The target was a KTSC domain-containing protein from Pseudomonadaceae, possibly a single domain of a larger protein. Its binding site combined a helical surface, a short stretch of strand and nearby loops. The binder was a nanobody of 116 residues, numbered here sequentially along the chain rather than by an antibody scheme.

Target sequence: MKRVAVTSRSLRELGYDPDEQALEVLFHNGSLYRYEKVPADVVQALLEADSLGRYFNQIFKPHHYRYRRLE

Starting nanobody: QVQLVESGGGLVRTGGSLRLSCAASGSELGFLIFKWYRQAPGLQREWIATINVFGIVNYASSVEGRFTGSRENEETVYLYLNNLEPEDTAVYYCEVRDQDEGRNYWGQGTQVTVSS

The two are predicted to dock like this:
Amino acid sequence: MKRVAVTSRSLRELGYDPDEQALEVLFHNGSLYRYEKVPADVVQALLEADSLGRYFNQIFKPHHYRYRRLE
Amino acid sequence: QVQLVESGGGLVRTGGSLRLSCAASGSELGFLIFKWYRQAPGLQREWIATINVFGIVNYASSVEGRFTGSRENEETVYLYLNNLEPEDTAVYYCEVRDQDEGRNYWGQGTQVTVSS
Repeated sequence: MKRVAVTSRSLRELGYDPDEQALEVLFHNGSLYRYEKVPADVVQALLEADSLGRYFNQIFKPHHYRYRRLE
Repeated sequence: QVQLVESGGGLVRTGGSLRLSCAASGSELGFLIFKWYRQAPGLQREWIATINVFGIVNYASSVEGRFTGSRENEETVYLYLNNLEPEDTAVYYCEVRDQDEGRNYWGQGTQVTVSS
């Protein structure tokens, strides 16, 4: 999956596959996670957030999307 | 530091089609989210579509099904206007937000005129 670099204290890259509804998140600490069944409108809201890291921790993570660590 | 150029507007008959383009240029272009707006005479500017960095497009209900946005690359997006009607007559604007800078940039606009 192609990822784009982002500006955030905790997040380094984001990638999204709309056909699989899969969101990949690469953190600055090197960990890579894949979140499943993430709707495209949720990804859009994340991308437009004033703080990607704050939105991710305060809004995205509490939805408890199923995920697995890839690295 | 980002410059935007819209193009592709013009005069078309009802039922016609146009392709608008918006090209961003500048040094150190970051992570860009593109938005299309339009403004008819005497009305407020209306959001039409958002094209994010992954090429996913969200549409206003007023144009969904008739307009199609697409992203050619990191710097260029299109808006395909189909089945145009006189009420689609407006100046169409491109806005880009550079998320790295947190700044918004606007183009000059391109006129679309739909005749009966």

All structures and binding effects here were model predictions, and experiments might show otherwise.

At the start, the nanobody's CDR2 loop set Phe54 against the target's Val4, Leu14, Gly15, Tyr16, Val43 and Leu47, with Val53 and Ile56 alongside. From CDR1, Phe31 and Ile33 also leaned on Leu47. Among the polar links, binder Lys35 formed a salt bridge with target Glu48, and binder Asn52 hydrogen-bonded to target Gln44. Every substitution below was made in the nanobody, on the running best of the moment.

## Candidate 1: position 103

With p.Arg103Lys, predicted affinity held about steady. Neither side chain at this CDR3 position made lasting contact with the target, and both are positively charged. The starting design remained the running best.

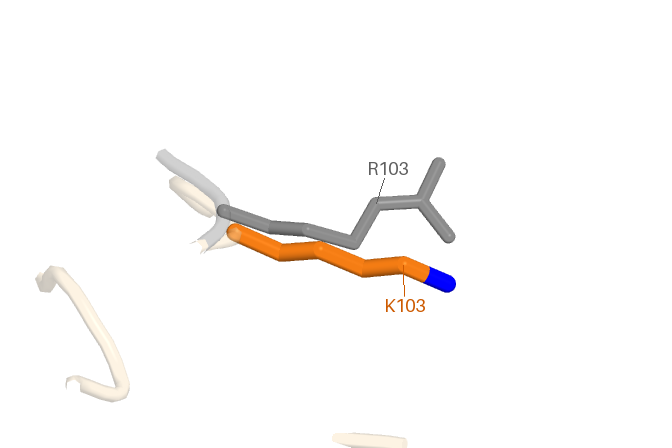
Close-up of p.Arg103Lys, with the old side chain gray and the new one orange; target residues, blue in these views, are too distant to appear. Each close-up shows one of several predicted models, with close polar atoms joined by dashes; some don't hold up in repeat predictions, and the text doesn't count them.

## Candidate 2: positions 53, 54 and 56

According to the structural model, p.Val53Pro, p.Phe54Trp and p.Ile56Thr together decreased binding, and the complex could not be placed reliably. Val53 had rested on the target's Val4 and Leu47, Phe54 on its hydrophobic patch, and Ile56 on its Tyr16. A stiffer backbone, a bulkier ring or a more polar side chain could each have disturbed that fit.

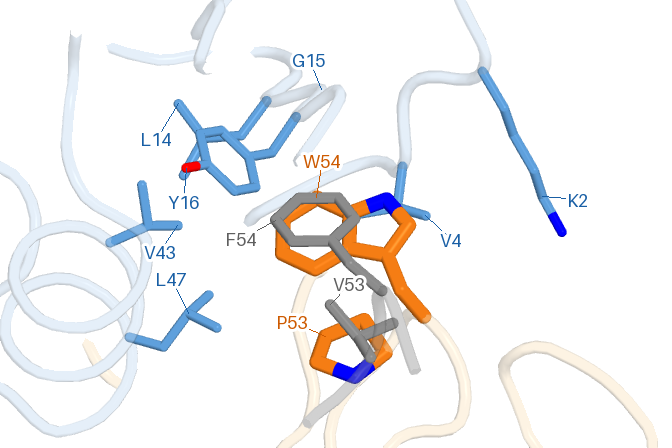
Close-up of p.Phe54Trp and p.Val53Pro with target Val4, Tyr16, Val43 and Leu47.

## Candidate 3: positions 53, 100 and 102

The variant with p.Val53Ala, p.Asp100Arg and p.Gly102Lys performed better than the running best in the prediction. Ala53 kept contact with the target's Val4 but gave up Leu47. Arg100 only brushed target Thr7, to which Asp100 had hydrogen-bonded. Lys102 grazed target Ala49, Asp50 and Leu52, where glycine had made no lasting contact.

A more positive CDR3 may have suited the acidic Asp50, though no single change could take the credit. All three were carried forward.

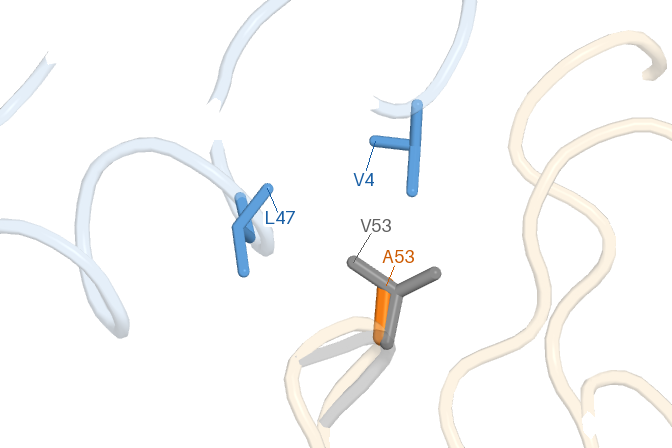
Close-up of p.Val53Ala with target Val4 and Leu47.

## Candidate 4: positions 31, 52 and 53

Against the running best, p.Phe31Ile, p.Asn52Ser and p.Ala53Tyr were predicted to lose heavily on binding. Phe31 had by now been lying against the target's Val4, Val6, Leu47 and Leu52, with Asn52 bonded to Gln44 and Ala53 beside Val4. Losing the ring, shortening the polar side chain or crowding position 53 might each have hurt, but the modelled complex was too uncertain to tell.

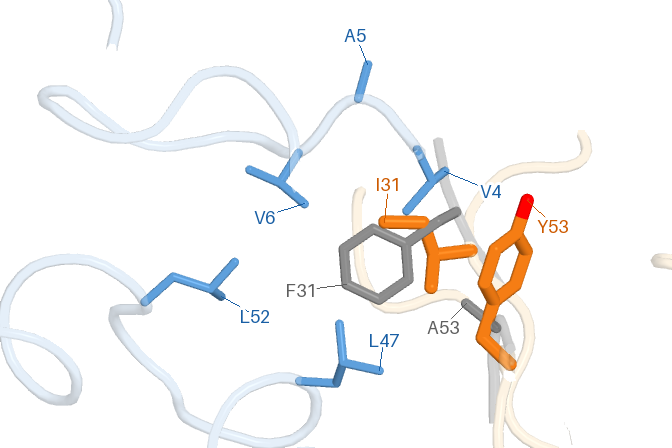
Close-up of p.Phe31Ile and p.Ala53Tyr with target Val4, Val6, Leu47 and Leu52.

## Candidate 5: positions 31, 100 and 103

With p.Phe31Leu, p.Arg100Glu and p.Arg103Lys, binding dropped sharply, per the model, and no dependable arrangement emerged. Leucine removed the aromatic ring from the target's nonpolar surface, while glutamate reversed the charge of a residue that had only skimmed target Thr7. Position 103 had been out of contact. Their separate effects were unresolved.

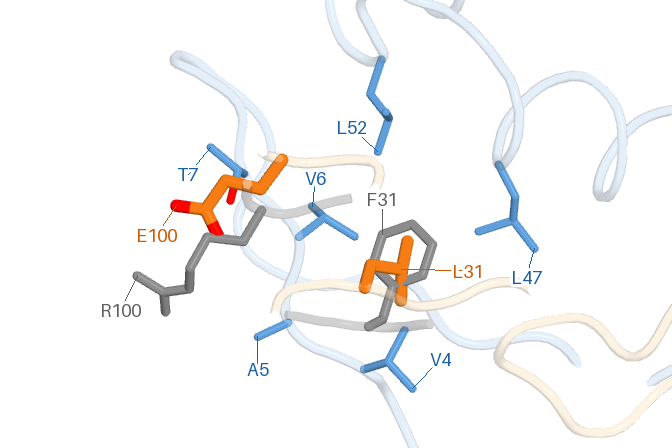
Close-up of p.Phe31Leu and p.Arg100Glu with target Val4, Val6, Thr7, Leu47 and Leu52.

## Candidate 6: position 31

Once the binder carried p.Phe31Pro, its predicted affinity fell steeply, with no trustworthy docking. This change alone was therefore enough to upset the model. Proline could not be expected to cover the target's Val4, Val6, Leu47 and Leu52 as phenylalanine had, and it may also have bent CDR1 out of shape.

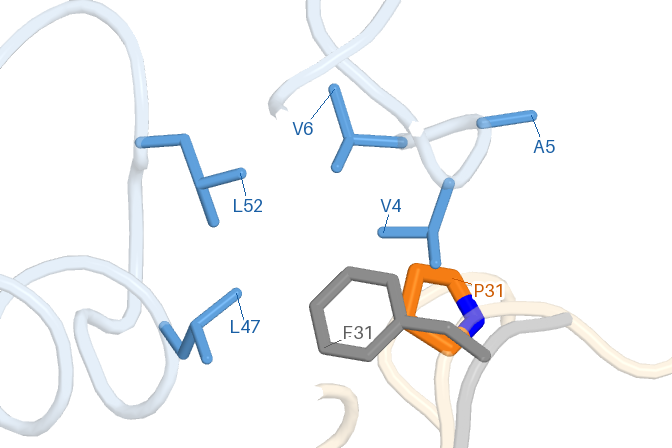
Close-up of p.Phe31Pro with target Val4, Val6, Leu47 and Leu52.

## Candidate 7: position 103

According to the structural model, p.Arg103Lys increased binding on this background. Neither residue touched the target steadily, and binder Gln99 lost a hydrogen bond to the backbone of target Leu47, so the contacts did not explain the gain. The same substitution had tied in candidate 1, suggesting that its effect depended on the surrounding sequence. It joined the running best.

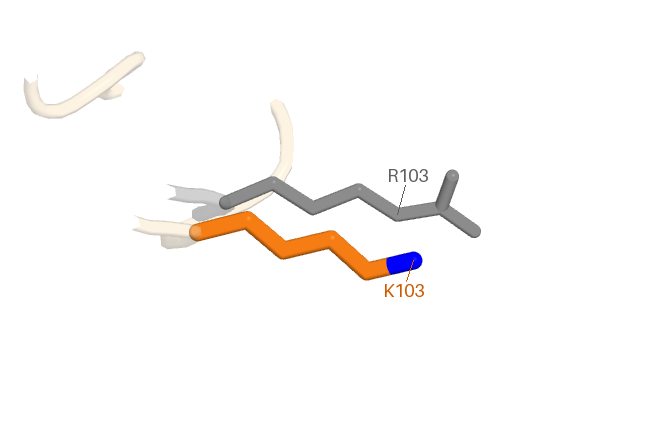
Close-up of p.Arg103Lys, with no target residue near enough to be drawn.

## Candidate 8: position 99

Against the target, the p.Gln99Tyr variant was modelled as on par with the running best. Gln99 had hydrogen-bonded to the backbone of target Thr7 and touched Thr7 and Leu52, whereas tyrosine lay against Glu48. Binder Ile33 lost contact with Leu47, and binder Arg97 lost its salt bridge to Asp50. The new packing may have offset these losses, but Gln99 stayed.

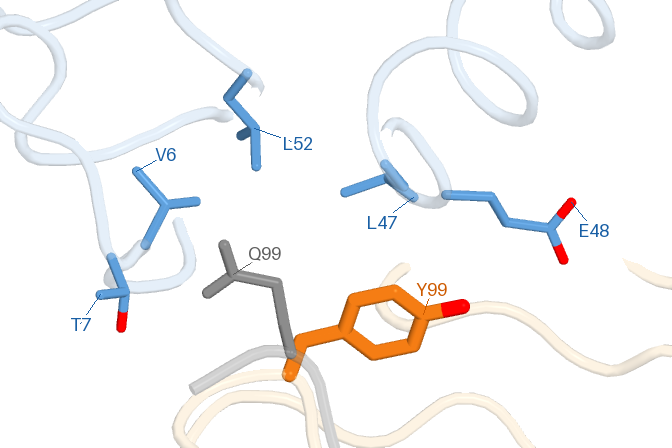
Close-up of p.Gln99Tyr with target Thr7, Leu47, Glu48 and Leu52.

## Candidate 9: positions 33, 54 and 97

Against the running best, p.Ile33Pro, p.Phe54Leu and p.Arg97Glu likely lost by a wide margin on predicted binding. The model found no convincing complex. Ile33 had sat against the target's Leu47 and Glu48, Phe54 had covered the hydrophobic patch, and Arg97 had paired with Asp50. Glutamate could repel that aspartate, although either of the other changes might have done as much harm.

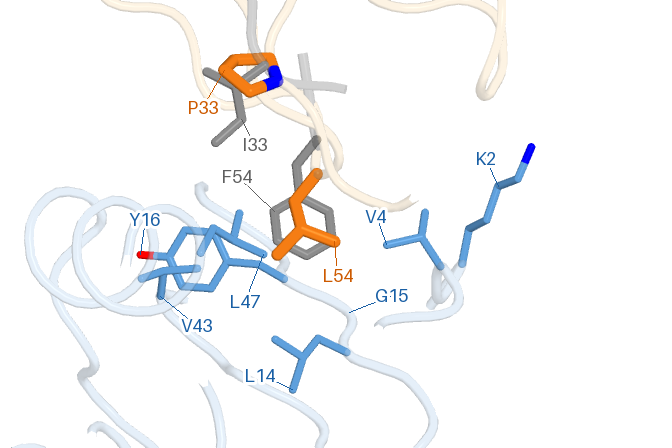
Close-up of p.Phe54Leu and p.Ile33Pro with target Val4, Tyr16, Val43 and Leu47.

## Candidate 10: position 54

With p.Phe54Val, modelled binding dropped sharply. Valine still reached the target's Tyr16 and Leu47, but no longer Val4, Leu14, Gly15 or Val43. Binder Phe31 picked up Thr7 and Leu52, and binder Ile56 traded Pro18 for Val43, while the Lys35–Glu48 salt bridge and Asn52–Gln44 hydrogen bond disappeared. Valine was probably too small to span the patch and hold the interface in register.

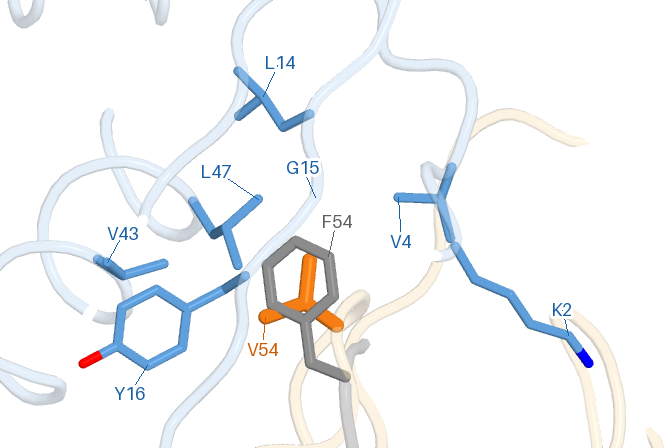
Close-up of p.Phe54Val with target Val4, Leu14, Gly15, Tyr16, Val43 and Leu47.

## Candidate 11: position 54

When the binder carried p.Phe54Ile, its computed affinity fell a long way, and its placement became uncertain. Isoleucine is strongly hydrophobic, but branched where phenylalanine is broad and flat. The patch around the target's Gly15 and Tyr16 apparently needed the right shape as well as a nonpolar partner.

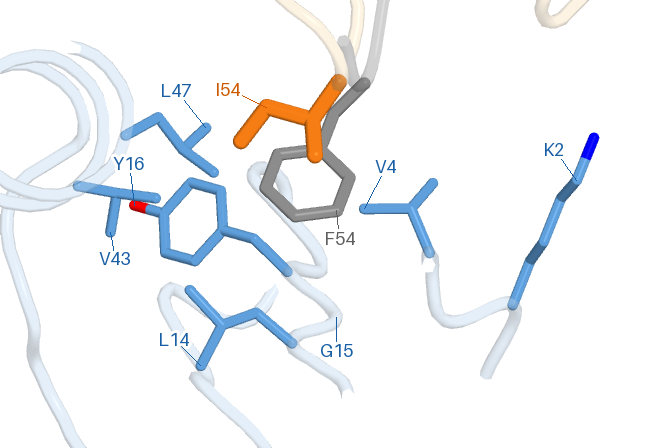
Close-up of p.Phe54Ile with target Val4, Gly15, Tyr16, Val43 and Leu47.

## Candidate 12: position 54

According to the structural model, p.Phe54His greatly decreased binding and left the complex poorly defined. Histidine kept a flat ring, but a smaller and more polar one. Burying its nitrogens among the target's Val4, Val43 and Leu47 would probably be costly, so a ring alone seemed insufficient.

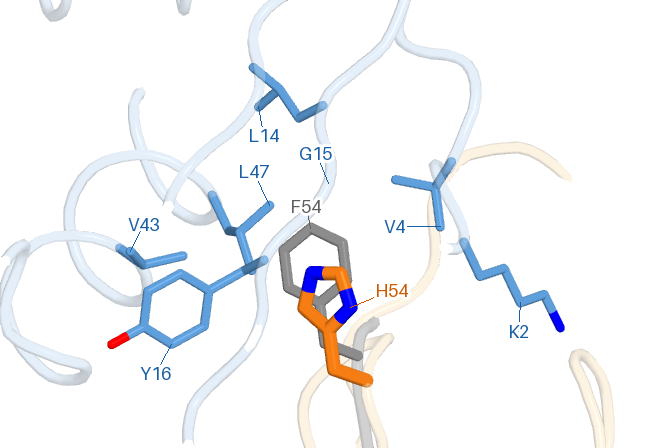
Close-up of p.Phe54His, laid onto the earlier design's pose, with target Val4, Tyr16, Val43 and Leu47.

## Candidate 13: positions 35, 50 and 54

The variant with p.Lys35His, p.Thr50Tyr and p.Phe54Ser performed far worse than the running best in the model, without settling on a credible position. It replaced the lysine paired with target Glu48 and added bulk where Thr50 had lightly touched Gln44 and Glu48. Small, polar serine was probably a poor stand-in for Phe54, though it was not tested alone.

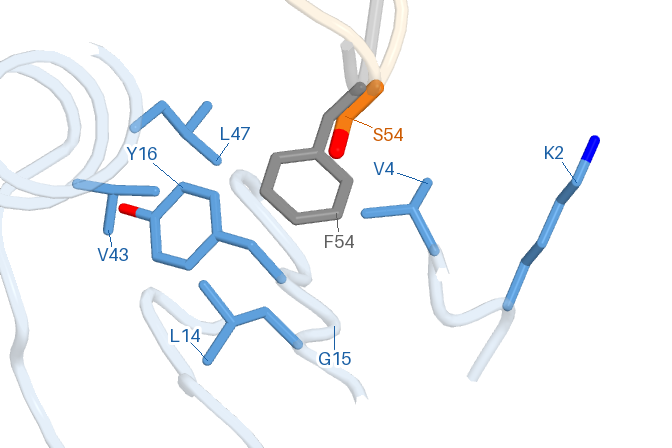
Close-up of p.Phe54Ser, laid onto the earlier design's pose, with target Val4, Tyr16, Val43 and Leu47.

## Candidate 14: position 52

Against the running best, p.Asn52Arg was predicted to lose badly on binding, with no reliable fit. Asn52 had hydrogen-bonded to the target's Gln44 while tucked against Leu47. Arginine can donate hydrogen bonds too, but was probably too long for this space, even with acidic Glu48 nearby.

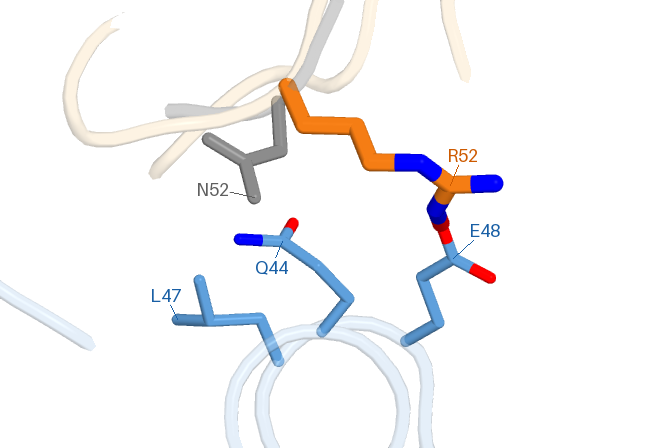
Close-up of p.Asn52Arg with target Gln44, Leu47 and Glu48.

## Candidate 15: positions 33, 53 and 102

With p.Ile33Val, p.Ala53Arg and p.Lys102Ile, binding plunged, per the model, and the new contacts could not be trusted. Valine shortened the side chain facing target Leu47 and Glu48. Arginine put bulk and charge where alanine had just grazed Val4 and Leu47. Isoleucine replaced a lysine that by now hydrogen-bonded to the backbone of target Asp50. Any of these could have contributed.

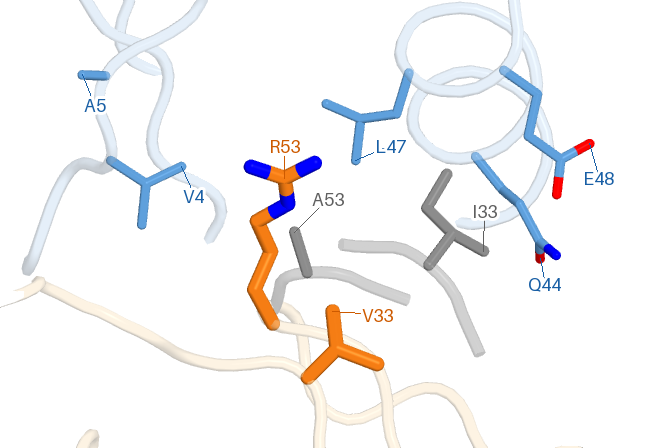
Close-up of p.Ala53Arg and p.Ile33Val with target Val4, Gln44, Leu47 and Glu48.

## Candidate 16: position 52

Once the binder carried p.Asn52Gln, its expected affinity fell markedly. Glutamine still touched the target's Gln44, but hydrogen-bonded to Glu48 instead and left Leu47. Binder Lys35 lost its salt bridge to Glu48, Phe31 lost Val6, and Ile56 moved from Pro18 to Val43.

New hydrogen bonds from binder Asn58 to Gln44 and from binder Gln99 to the Leu47 backbone did not compensate. As with arginine, extra length seemed to be the problem.

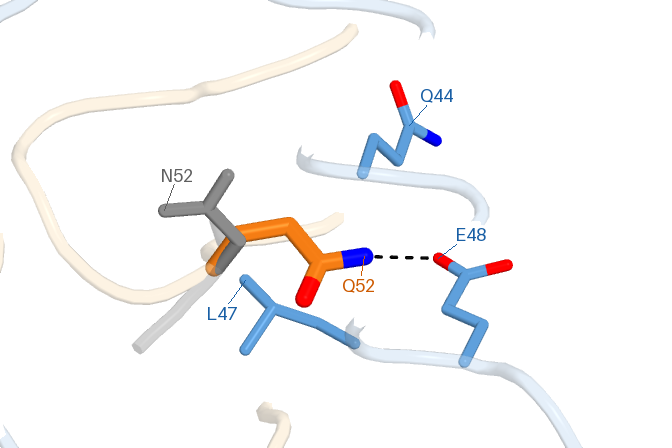
Close-up of p.Asn52Gln with target Gln44, Leu47 and Glu48.

## Candidate 17: position 102

According to the structural model, p.Lys102Tyr decreased binding. Tyrosine stayed against the target's Asp50, but hydrogen-bonded to the backbone of Thr7 instead of that of Asp50. Binder Gln99 gained bonds to the backbones of Leu47 and Ala49. Those additions may have been worth less than a positive charge beside the aspartate.

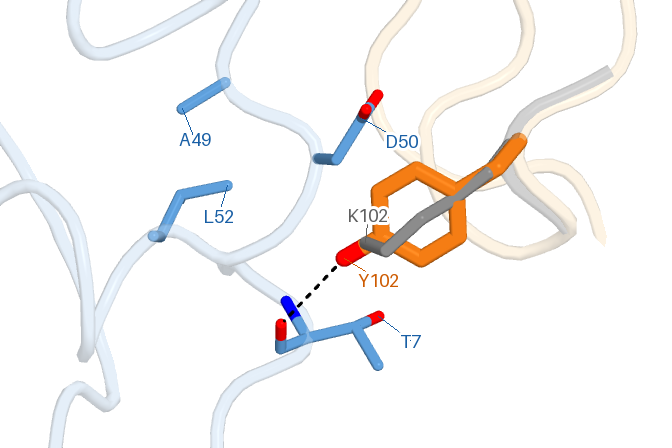
Close-up of p.Lys102Tyr with target Thr7, Ala49, Asp50 and Leu52.

## Candidate 18: position 102

Against the target, the p.Lys102Arg variant was predicted to match the running best. Arginine preserved both the contact with target Asp50 and the hydrogen bond to its backbone. This supported the idea that a long, positive side chain suited the spot. Lys102 was retained.

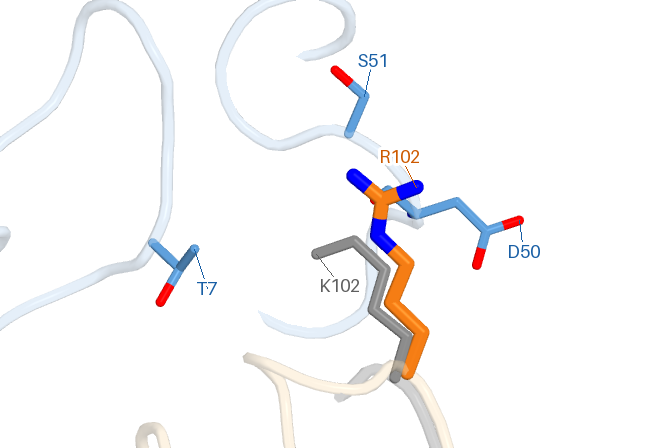
Close-up of p.Lys102Arg with target Thr7, Asp50 and Ser51.

## Candidate 19: position 29

Against the running best, p.Leu29Asp likely won on binding, by the model's estimate. Leu29 had made no lasting contact, whereas aspartate hydrogen-bonded to the target's Thr7. Binder Leu32 gained contact with Val6 and Ala53 settled against Val4. Meanwhile, Phe31 left Val6 and Leu47, and framework Glu74 lost its salt bridge to target Lys2.

The new bond and rearranged CDR1 packing apparently outweighed these losses, and the substitution was kept.

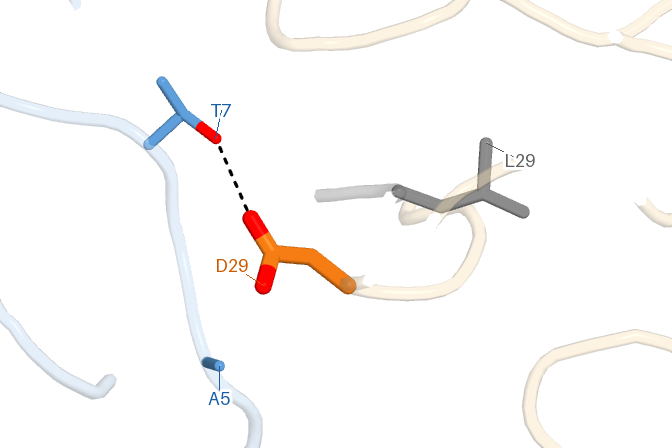
Close-up of p.Leu29Asp with target Ala5 and Thr7, the old binder laid onto the new pose.

## What the target favored

The overall best was candidate 19, carrying p.Leu29Asp, p.Val53Ala, p.Asp100Arg, p.Gly102Lys and p.Arg103Lys. Its interface was confidently modelled, and it was predicted to bind far better than the starting nanobody.

Final nanobody: QVQLVESGGGLVRTGGSLRLSCAASGSEDGFLIFKWYRQAPGLQREWIATINAFGIVNYASSVEGRFTGSRENEETVYLYLNNLEPEDTAVYYCEVRDQREKKNYWGQGTQVTVSS

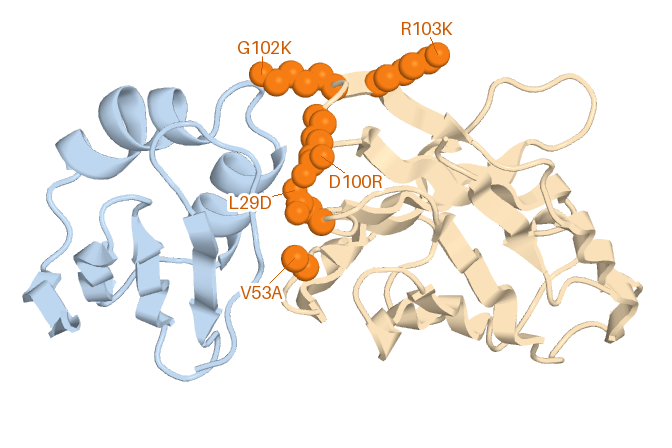
The whole final complex, with the target pale blue, the binder pale orange and side chains that differ from the start as orange spheres.

Above all, the predictions favored phenylalanine at binder position 54, spanning the target's Val4, Leu14, Gly15, Tyr16, Val43 and Leu47. Nonpolar Leu32, Ile33, Ala53 and Ile56 surrounded it in the interface. They also favored a short amide at 52, bonded to target Gln44, with Lys35 paired to Glu48.

At the edges, the predictions favored aspartate at 29 for target Thr7, and lysine or arginine at 102 beside target Asp50, which also paired with binder Arg97. Position 99 accepted glutamine or tyrosine, and lysine at 103 helped in one background for no visible reason.

The changes to avoid, by these predictions, were smaller or more polar side chains at 54, longer ones at 52, tyrosine at 102 and proline at 31. Phe31 had receded from the final interface, but every earlier variant replacing it fared far worse in the model, so keeping it remained the cautious choice.